Replacements at a modelled antibody interface with an Asp23/Gls24 family protein

The target is an Asp23/Gls24 family envelope stress response protein from Bacillota.

Target sequence: MIIKKTTALGDIAVNESVIAKAIIKSALEAGDRIFPATEKGKIIGTYKKIGTGDLSGHFEFEETGNKYKIVFYTVIIFGSSIKSVTETVLDELQNKMQTMFPEYGGELILKIVGVKSKNVAERNIEVKREYEPAG

Starting antibody Fv, VH and VL, each chain numbered sequentially: VH: EVQLVESGGGLVQPGGSLRLSCAASGFTFDEYFIHWVRQAPGKGLEWVASILPDLDLKSYADSVKGRFTISADTSKNTAYLQMNSLRAEDTAVYYCARIHKRKKKGNIALDYWGQGTLVTVSS VL: DIQMTQSPSSLSASVGDRVTITCRASQSIYNFLAWYQQKPGKAPKLLIYSASTLQSGVPSRFSGSRSGTDFTLTISSLQPEDFATYYCQQYIGSLGRLTFGQGTKVEIK

Predicted structure:
Amino acid sequence: MIIKKTTALGDIAVNESVIAKAIIKSALEAGDRIFPATEKGKIIGTYKKIGTGDLSGHFEFEETGNKYKIVFYTVIIFGSSIKSVTETVLDELQNKMQTMFPEYGGELILKIVGVKSKNVAERNIEVKREYEPAG
Amino acid sequence: EVQLVESGGGLVQPGGSLRLSCAASGFTFDEYFIHWVRQAPGKGLEWVASILPDLDLKSYADSVKGRFTISADTSKNTAYLQMNSLRAEDTAVYYCARIHKRKKKGNIALDYWGQGTLVTVSS
Amino acid sequence: DIQMTQSPSSLSASVGDRVTITCRASQSIYNFLAWYQQKPGKAPKLLIYSASTLQSGVPSRFSGSRSGTDFTLTISSLQPEDFATYYCQQYIGSLGRLTFGQGTKVEIK
């Protein structure tokens, strides 16, 4: 289902599902090491299986001037390199966002709300990526 | 060898429909925007629509929004332009062309174009 | 959308002349500006991308330059095969949106 809105990004309808798809496809590059989560640390499923509707309400997107901000929540597998996983996901998400909105700067915030082995151990780790407009 | 081949043009009455195809080969299809650009007789180039198959990302010029639908089938390396509610002003040669999805310094613009397919909307 | 204003709409020139065509963007497009040549009955051919980089196989008499949002295509010494219509085009618009200038027809004097 597409919710059509006019945003500050012009008259082009930017809907929640476009941003959610970008998050899902970017996280898939980290394989089974990362899980979509709620802010409180509940795993929603796997990135391989969820659709954009399943991520609805579990990420934030806002735009101010010529800059956008994305916040999303994840649980990472115990023993994974946080640096490697987050760089993989954020590199790909930045590339996808710059493909869609090359004239905008961006702020990407990946929140690690848990670490999973058999159970989820709560975490409060924020990884932020900030960049200027492509050019 | 990079190739783009349009097909599906023809003569149609106002209010009719046509589907154009852009068959691509020689490159990684879902890493490129595929664009439709048209040129009415004696007129300039007008961008019509684009798709990035990687994200199923679609954009349309205001003149065709609501009437035209762009799509792609990555298994066939083919983009499509479904044109409904055709008008006389849609008469043009329709080209497809590509731009790589990464917009970094040095990105090449529309480097490969098809030869075009003529759409004539006339009563 | 990003408007591209191209001038002149047409010009007449002789073989050997220096020809200059200009294009102005309505906002910053950085260096994401291309120039195309089109001859009657043919698809456009890419001449210059990134404002000033010649596409492979394009003669060195073609050059492009940028000053802010103003872009110039120059043909240093016009040849018989250069009589054509030329278009500028931006390729930085959101969601893959493109905009062409109106075109400049270069005719033999």

Both the structures and the binding outcomes described here are computed predictions, not laboratory measurements.

With the starting design as the template, the first mutant carries VH Ile108 to Tyr. Ile108 lies in CDR-H3 and makes no steady contact with the target. This mutant is less likely to bind, by the model, and the template stays as it was. The model does not settle on a placement for Tyr108, so its contacts cannot be read. Tyrosine is bulkier than isoleucine, which may disturb the loop.

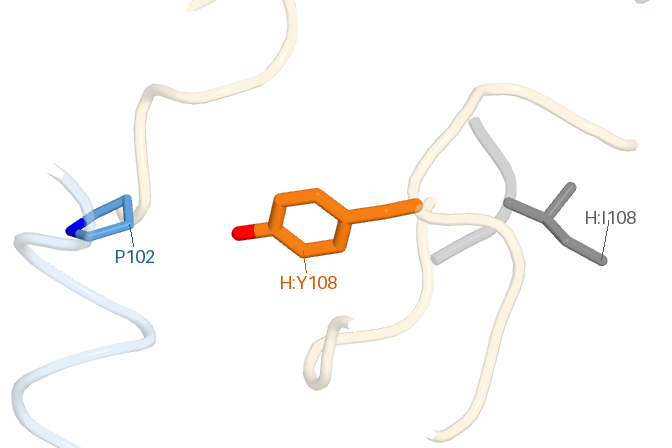
VH Ile108 to Tyr laid onto the earlier design's pose, with the old side chain in gray, the new one in orange and target Pro102 in blue. Only one of the repeated predictions is pictured each time, with dashes for its possible hydrogen bonds; the text counts only contacts that most of the models share.

The next mutant has VH Asp54 to Glu, in CDR-H2. Asp54 forms a salt bridge with the target's Lys25, and its backbone hydrogen-bonds to the same lysine. Predicted binding is essentially unchanged, and the template is kept. Glu54 retains the backbone hydrogen bond but shifts its salt bridge to target Lys96, while VH Lys101 now packs against target Thr99. The two acids carry the same charge, so trading one lysine partner for another plausibly gains little.

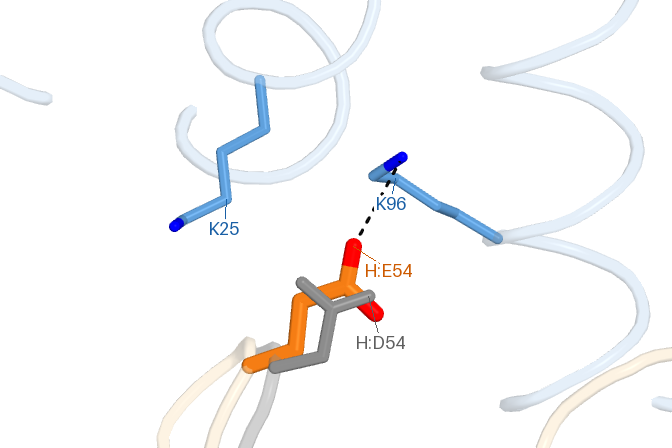
VH Asp54 to Glu, shown with target Lys25 and Lys96.

In CDR-L3, the replacement is VL Leu95 to Trp. Leu95 packs against target Ile12 and Phe101, and its backbone hydrogen-bonds with the backbone of Met100. The replacement is predicted to impair binding, and the template does not change. No reliable position emerges for Trp95. Tryptophan is much larger than leucine, so it may not fit among these residues.

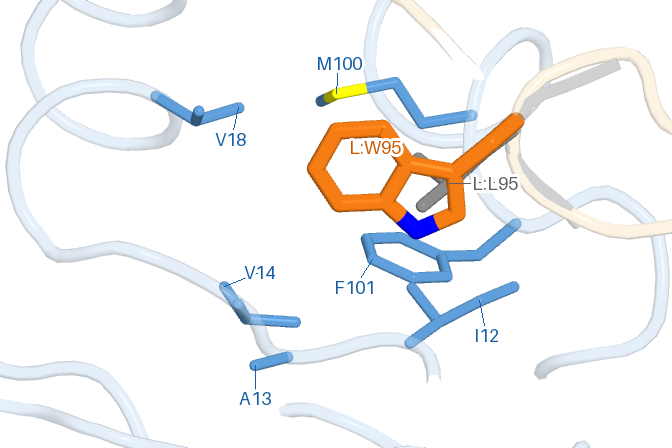
VL Leu95 to Trp, shown with target Ile12, Ala13, Val14, Val18, Met100 and Phe101.

Another mutant pairs VH Leu55 to Pro with VL Ser94 to Leu. Leu55, in CDR-H2, packs against target Met100. Ser94, in CDR-L3, packs against Phe101 and hydrogen-bonds to Glu103 through both its side chain and its backbone. Predicted binding is far weaker, so neither replacement is carried forward. Neither new residue is placed with confidence. Leu94 cannot offer the side-chain hydrogen bond that serine makes, which may contribute, but the pair cannot be untangled.

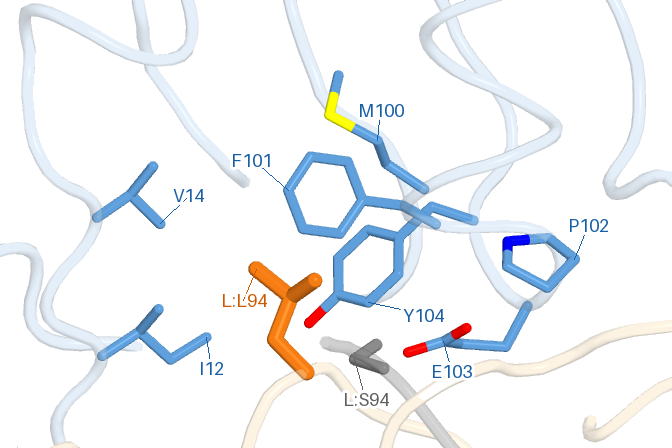
VL Ser94 to Leu, shown with target Ile12, Val14, Met100, Phe101, Pro102, Glu103 and Tyr104.

VL Ser94 to Tyr is also tried by itself, replacing the same contacts to Phe101 and Glu103. By the model, this mutant is less likely to bind than the template, which remains in place. The prediction gives no dependable view of Tyr94. Tyrosine does have a hydroxyl group, so polarity alone does not account for the loss; its much greater size is a likelier reason.

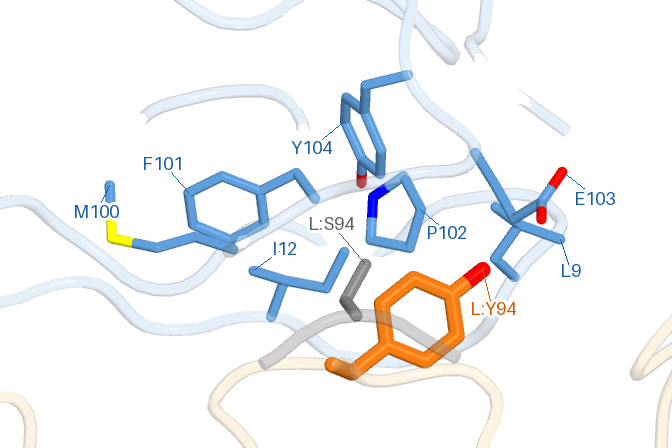
VL Ser94 to Tyr, shown with target Leu9, Ile12, Met100, Phe101, Pro102, Glu103 and Tyr104.

Two CDR-H2 positions change together in the next mutant: VH Leu55 to Tyr and VH Leu57 to Phe. Both leucines pack against target Met100. The model predicts much weaker binding, and the template keeps both leucines. The new side chains have no trustworthy placement. Both are larger than leucine, so crowding is a plausible cause, though the result does not show which one matters more.

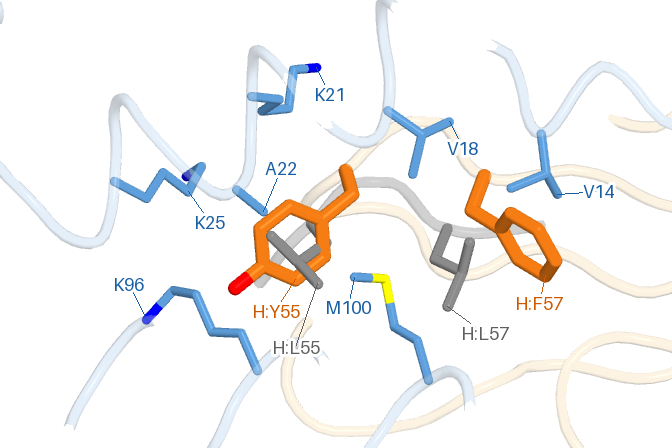
VH Leu55 to Tyr and Leu57 to Phe, shown with target Val14, Val18, Lys21, Ala22, Lys25, Lys96 and Met100.

A CDR-L3 mutant combines VL Gly93 to His and VL Ser94 to His. Gly93 makes only slight contact with target Pro102 and Glu103, while Ser94 has the Phe101 and Glu103 contacts already described. The pair is predicted to impair binding severely, and the template is retained. Where the histidines sit remains unclear. Each is bulkier than the residue it replaces, which may strain this stretch, but their effects cannot be separated.

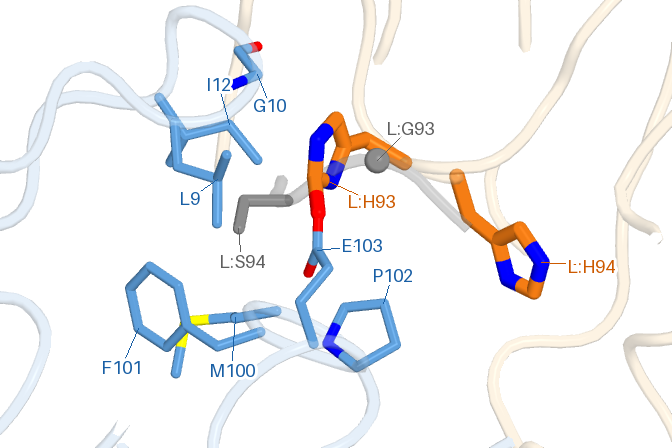
VL Gly93 to His and Ser94 to His, shown with target Leu9, Gly10, Ile12, Met100, Phe101, Pro102 and Glu103.

Further along CDR-L3, the replacement is VL Arg97 to Tyr. Arg97 packs against target Ile12. Predicted binding is weaker, and the template still holds arginine. Tyr97 has no dependable pose. The swap removes a long, flexible, positively charged side chain, and that loss may be what counts.

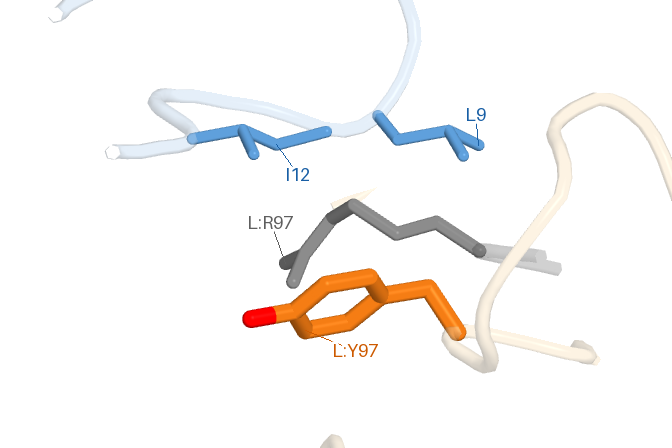
VL Arg97 to Tyr, shown with target Leu9 and Ile12.

VL Leu95 to Ile is a gentler change at the position that packs against Ile12 and Phe101 and pairs through its backbone with Met100. Even so, the mutant is less likely to bind, by the model, and the template keeps leucine. Ile95 is not placed reliably. The two residues are nearly equal in size and greasiness and differ in where they branch, so side-chain shape may matter here.

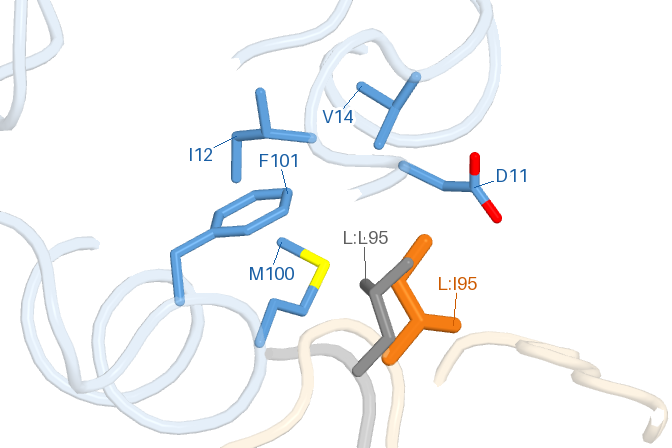
VL Leu95 to Ile, shown with target Asp11, Ile12, Val14, Met100 and Phe101.

At the arginine that packs against target Ile12, the replacement is now VL Arg97 to Val. The model expects a large loss of binding, and the template stands. No confident placement is available for Val97. Like tyrosine, valine lacks arginine's charge and flexible length, and it is also much shorter.

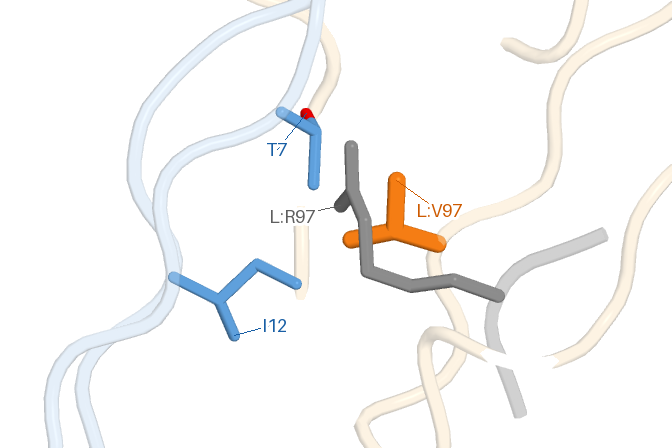
VL Arg97 to Val, shown with target Thr7 and Ile12.

Another double mutant joins VH Lys103 to Trp, in CDR-H3, with VL Arg97 to Phe. Lys103 packs against target Pro102, and Arg97 against Ile12. Together the replacements are predicted to impair binding, and neither enters the template. Both aromatic side chains lack a clear placement. Each replacement removes a positive charge, which may contribute, but the share of each is unknown.

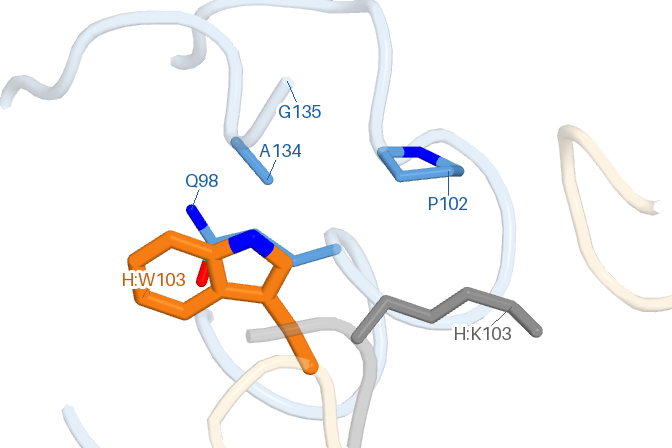
VH Lys103 to Trp, shown with target Gln98, Pro102, Ala134 and Gly135.

Back in CDR-H2, the replacement is VH Asp54 to Met. Asp54 holds target Lys25 by a salt bridge and a backbone hydrogen bond. This mutant is more likely to bind, by the model, and becomes the new template. Met54 packs against both Lys25 and Lys96 as the pose shifts. VL Phe32 gains packing on target Pro102, while VH Lys103 loses its own there. Methionine's long nonpolar chain can lie against the carbon chains of lysines, which may outweigh the lost salt bridge.

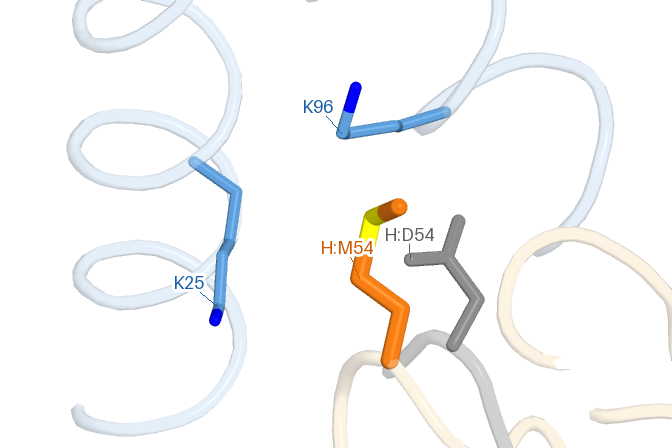
VH Asp54 to Met, shown with target Lys25 and Lys96.

On the template with Met54, the next mutant carries VH Gly106 to Pro, in CDR-H3. Gly106 only grazes target Gln98 and Ala134. Predicted binding is stronger, and Pro106 joins the template. Yet Pro106 itself makes no steady contact. VH Lys101 gains a hydrogen bond to target Thr99, but VL Phe32 loses its packing on Pro102, and VH Glu31 comes near target Glu92, a pairing of like charges. These mixed changes do not explain the gain; proline is stiffer than glycine, so a steadier loop is one possibility.

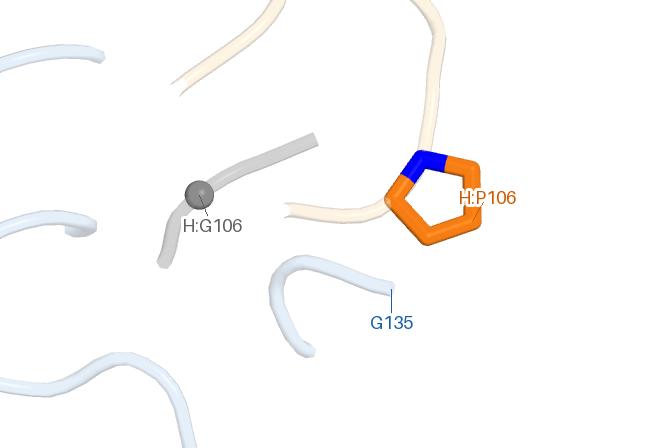
VH Gly106 to Pro, with the old binder laid onto the new pose, shown with target Gly135.

VH Ile108 to Tyr is tested again, now with Met54 and Pro106 present. Ile108 still has no steady contact. The mutant is much less likely to bind, by the model, and the template keeps isoleucine. This time Tyr108 is placed: its side chain hydrogen-bonds to the backbone of target Thr99 and Met100 and packs against Thr99 and Pro102. VH Pro106 also gains packing on Gln98 and Thr99, and VL Phe32 on Glu103. However, the pose shifts, and Lys101 loses its hydrogen bond to Thr99, VL Ile92 its packing on Pro102 and VL Arg97 its packing on Ile12. The bulkier side chain may force these losses, though the contacts alone do not settle the matter.

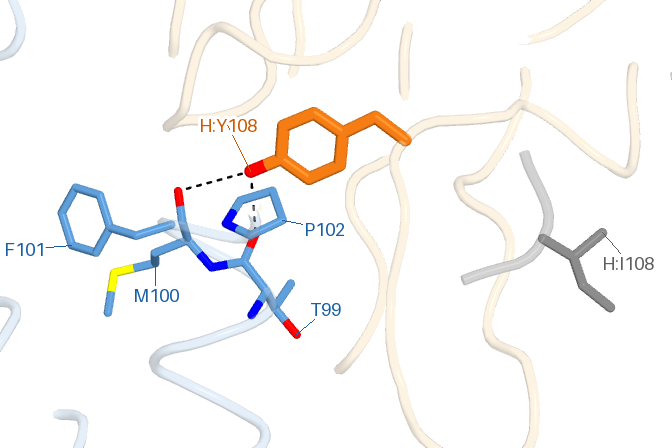
VH Ile108 to Tyr, with the old binder laid onto the new pose, shown with target Thr99, Met100, Phe101 and Pro102.

In the next mutant, VH Met54 to Glu replaces the methionine that packs against target Lys25 and Lys96. Predicted binding is weaker, so Met54 stays in the template. Glu54 makes a salt bridge with Lys96, and VH Leu55 gains packing on the same lysine. The shifted pose also separates Glu31 from Glu92, but it costs VH Leu52 its packing on Thr99 and Lys101 its hydrogen bond there. One salt bridge apparently does not make up for the lost nonpolar contact.

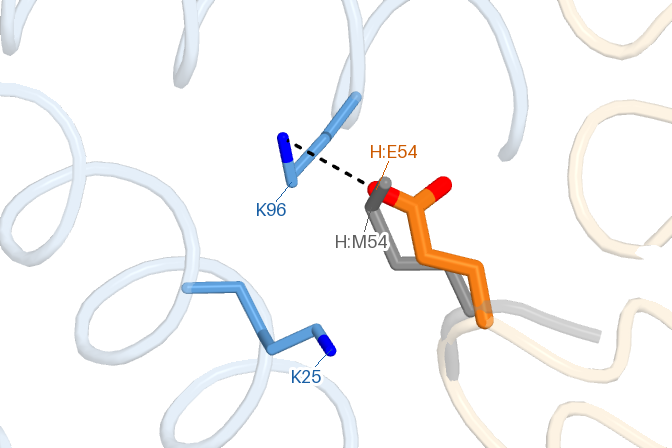
VH Met54 to Glu, shown with target Lys25 and Lys96.

A further mutant combines VH Leu57 to Val, in CDR-H2, with VH Lys104 to Arg, in CDR-H3. Leu57 packs against target Met100, while Lys104 has no steady contact. The pair is predicted to improve binding, and both replacements enter the template. Val57 now packs against target Val18. Arg104 forms a salt bridge with Asp91, though it also sits near the like-charged Arg129. The smaller nonpolar side chain and the new charge pairing may both help, but their contributions cannot be divided.

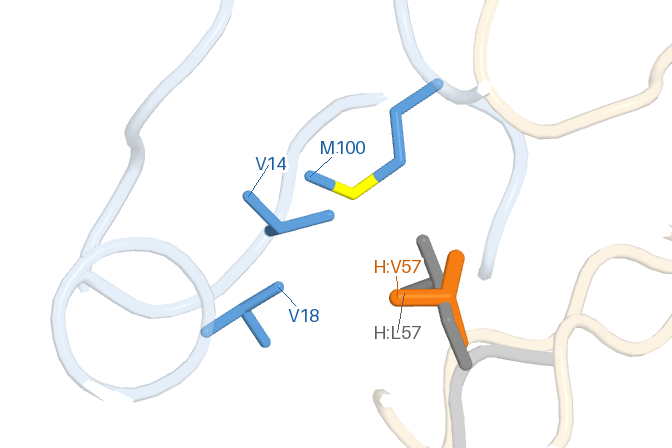
VH Leu57 to Val, shown with target Val14, Val18 and Met100.

This template is the best design overall, with predicted binding far stronger than the starting design's. It carries Met54, Val57, Arg104 and Pro106, all in VH.

Best design, VH and VL: VH: EVQLVESGGGLVQPGGSLRLSCAASGFTFDEYFIHWVRQAPGKGLEWVASILPMLDVKSYADSVKGRFTISADTSKNTAYLQMNSLRAEDTAVYYCARIHKRKRKPNIALDYWGQGTLVTVSS VL: DIQMTQSPSSLSASVGDRVTITCRASQSIYNFLAWYQQKPGKAPKLLIYSASTLQSGVPSRFSGSRSGTDFTLTISSLQPEDFATYYCQQYIGSLGRLTFGQGTKVEIK

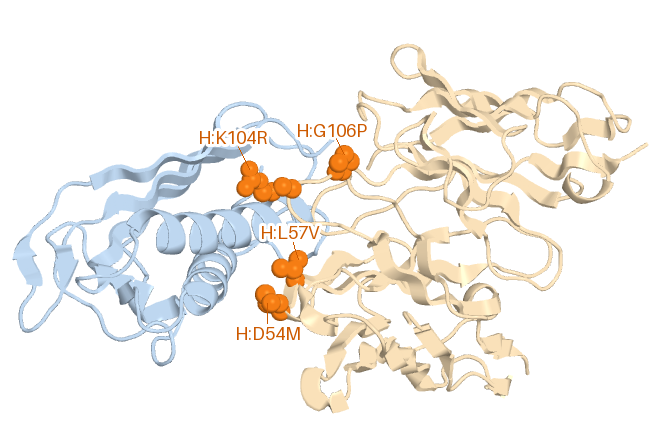
The whole final complex, with the target in pale blue, the binder in pale orange and the side chains that differ from the start as orange spheres.

For this target, the predictions favor a VH that lays nonpolar side chains over the helices and places positive charge beside their acids. At VH 54, a long nonpolar methionine over Lys25 and Lys96 is favored over either acid. Leu55 packs against Lys21, Ala22 and Met100, and Val57 against Val18; bulky aromatics at these two positions look unfavorable, though they were tried only together. In CDR-H3, Lys103 pairs with Glu92 and Arg104 with Asp91, so positive charge suits both positions, although neither was tested alone. Proline is favored at 106 and isoleucine over tyrosine at 108, even though neither favored residue owes its standing to a clear contact.

In VL, the predictions favor keeping CDR-L3 largely as it is. Position 94 calls for a small polar serine, which reaches Phe101 and Glu103; all the larger replacements there fared worse, two of them alongside other changes. Position 95 calls for leucine, packed against Val14 and Phe101, rather than tryptophan or even isoleucine. Arginine is favored at 97, although it shows no clear contact in the best design. The advice is to avoid adding bulk around 94 and 95, and to avoid judging a replacement by its new contacts alone: Tyr108 gained several and was still predicted to bind much less well.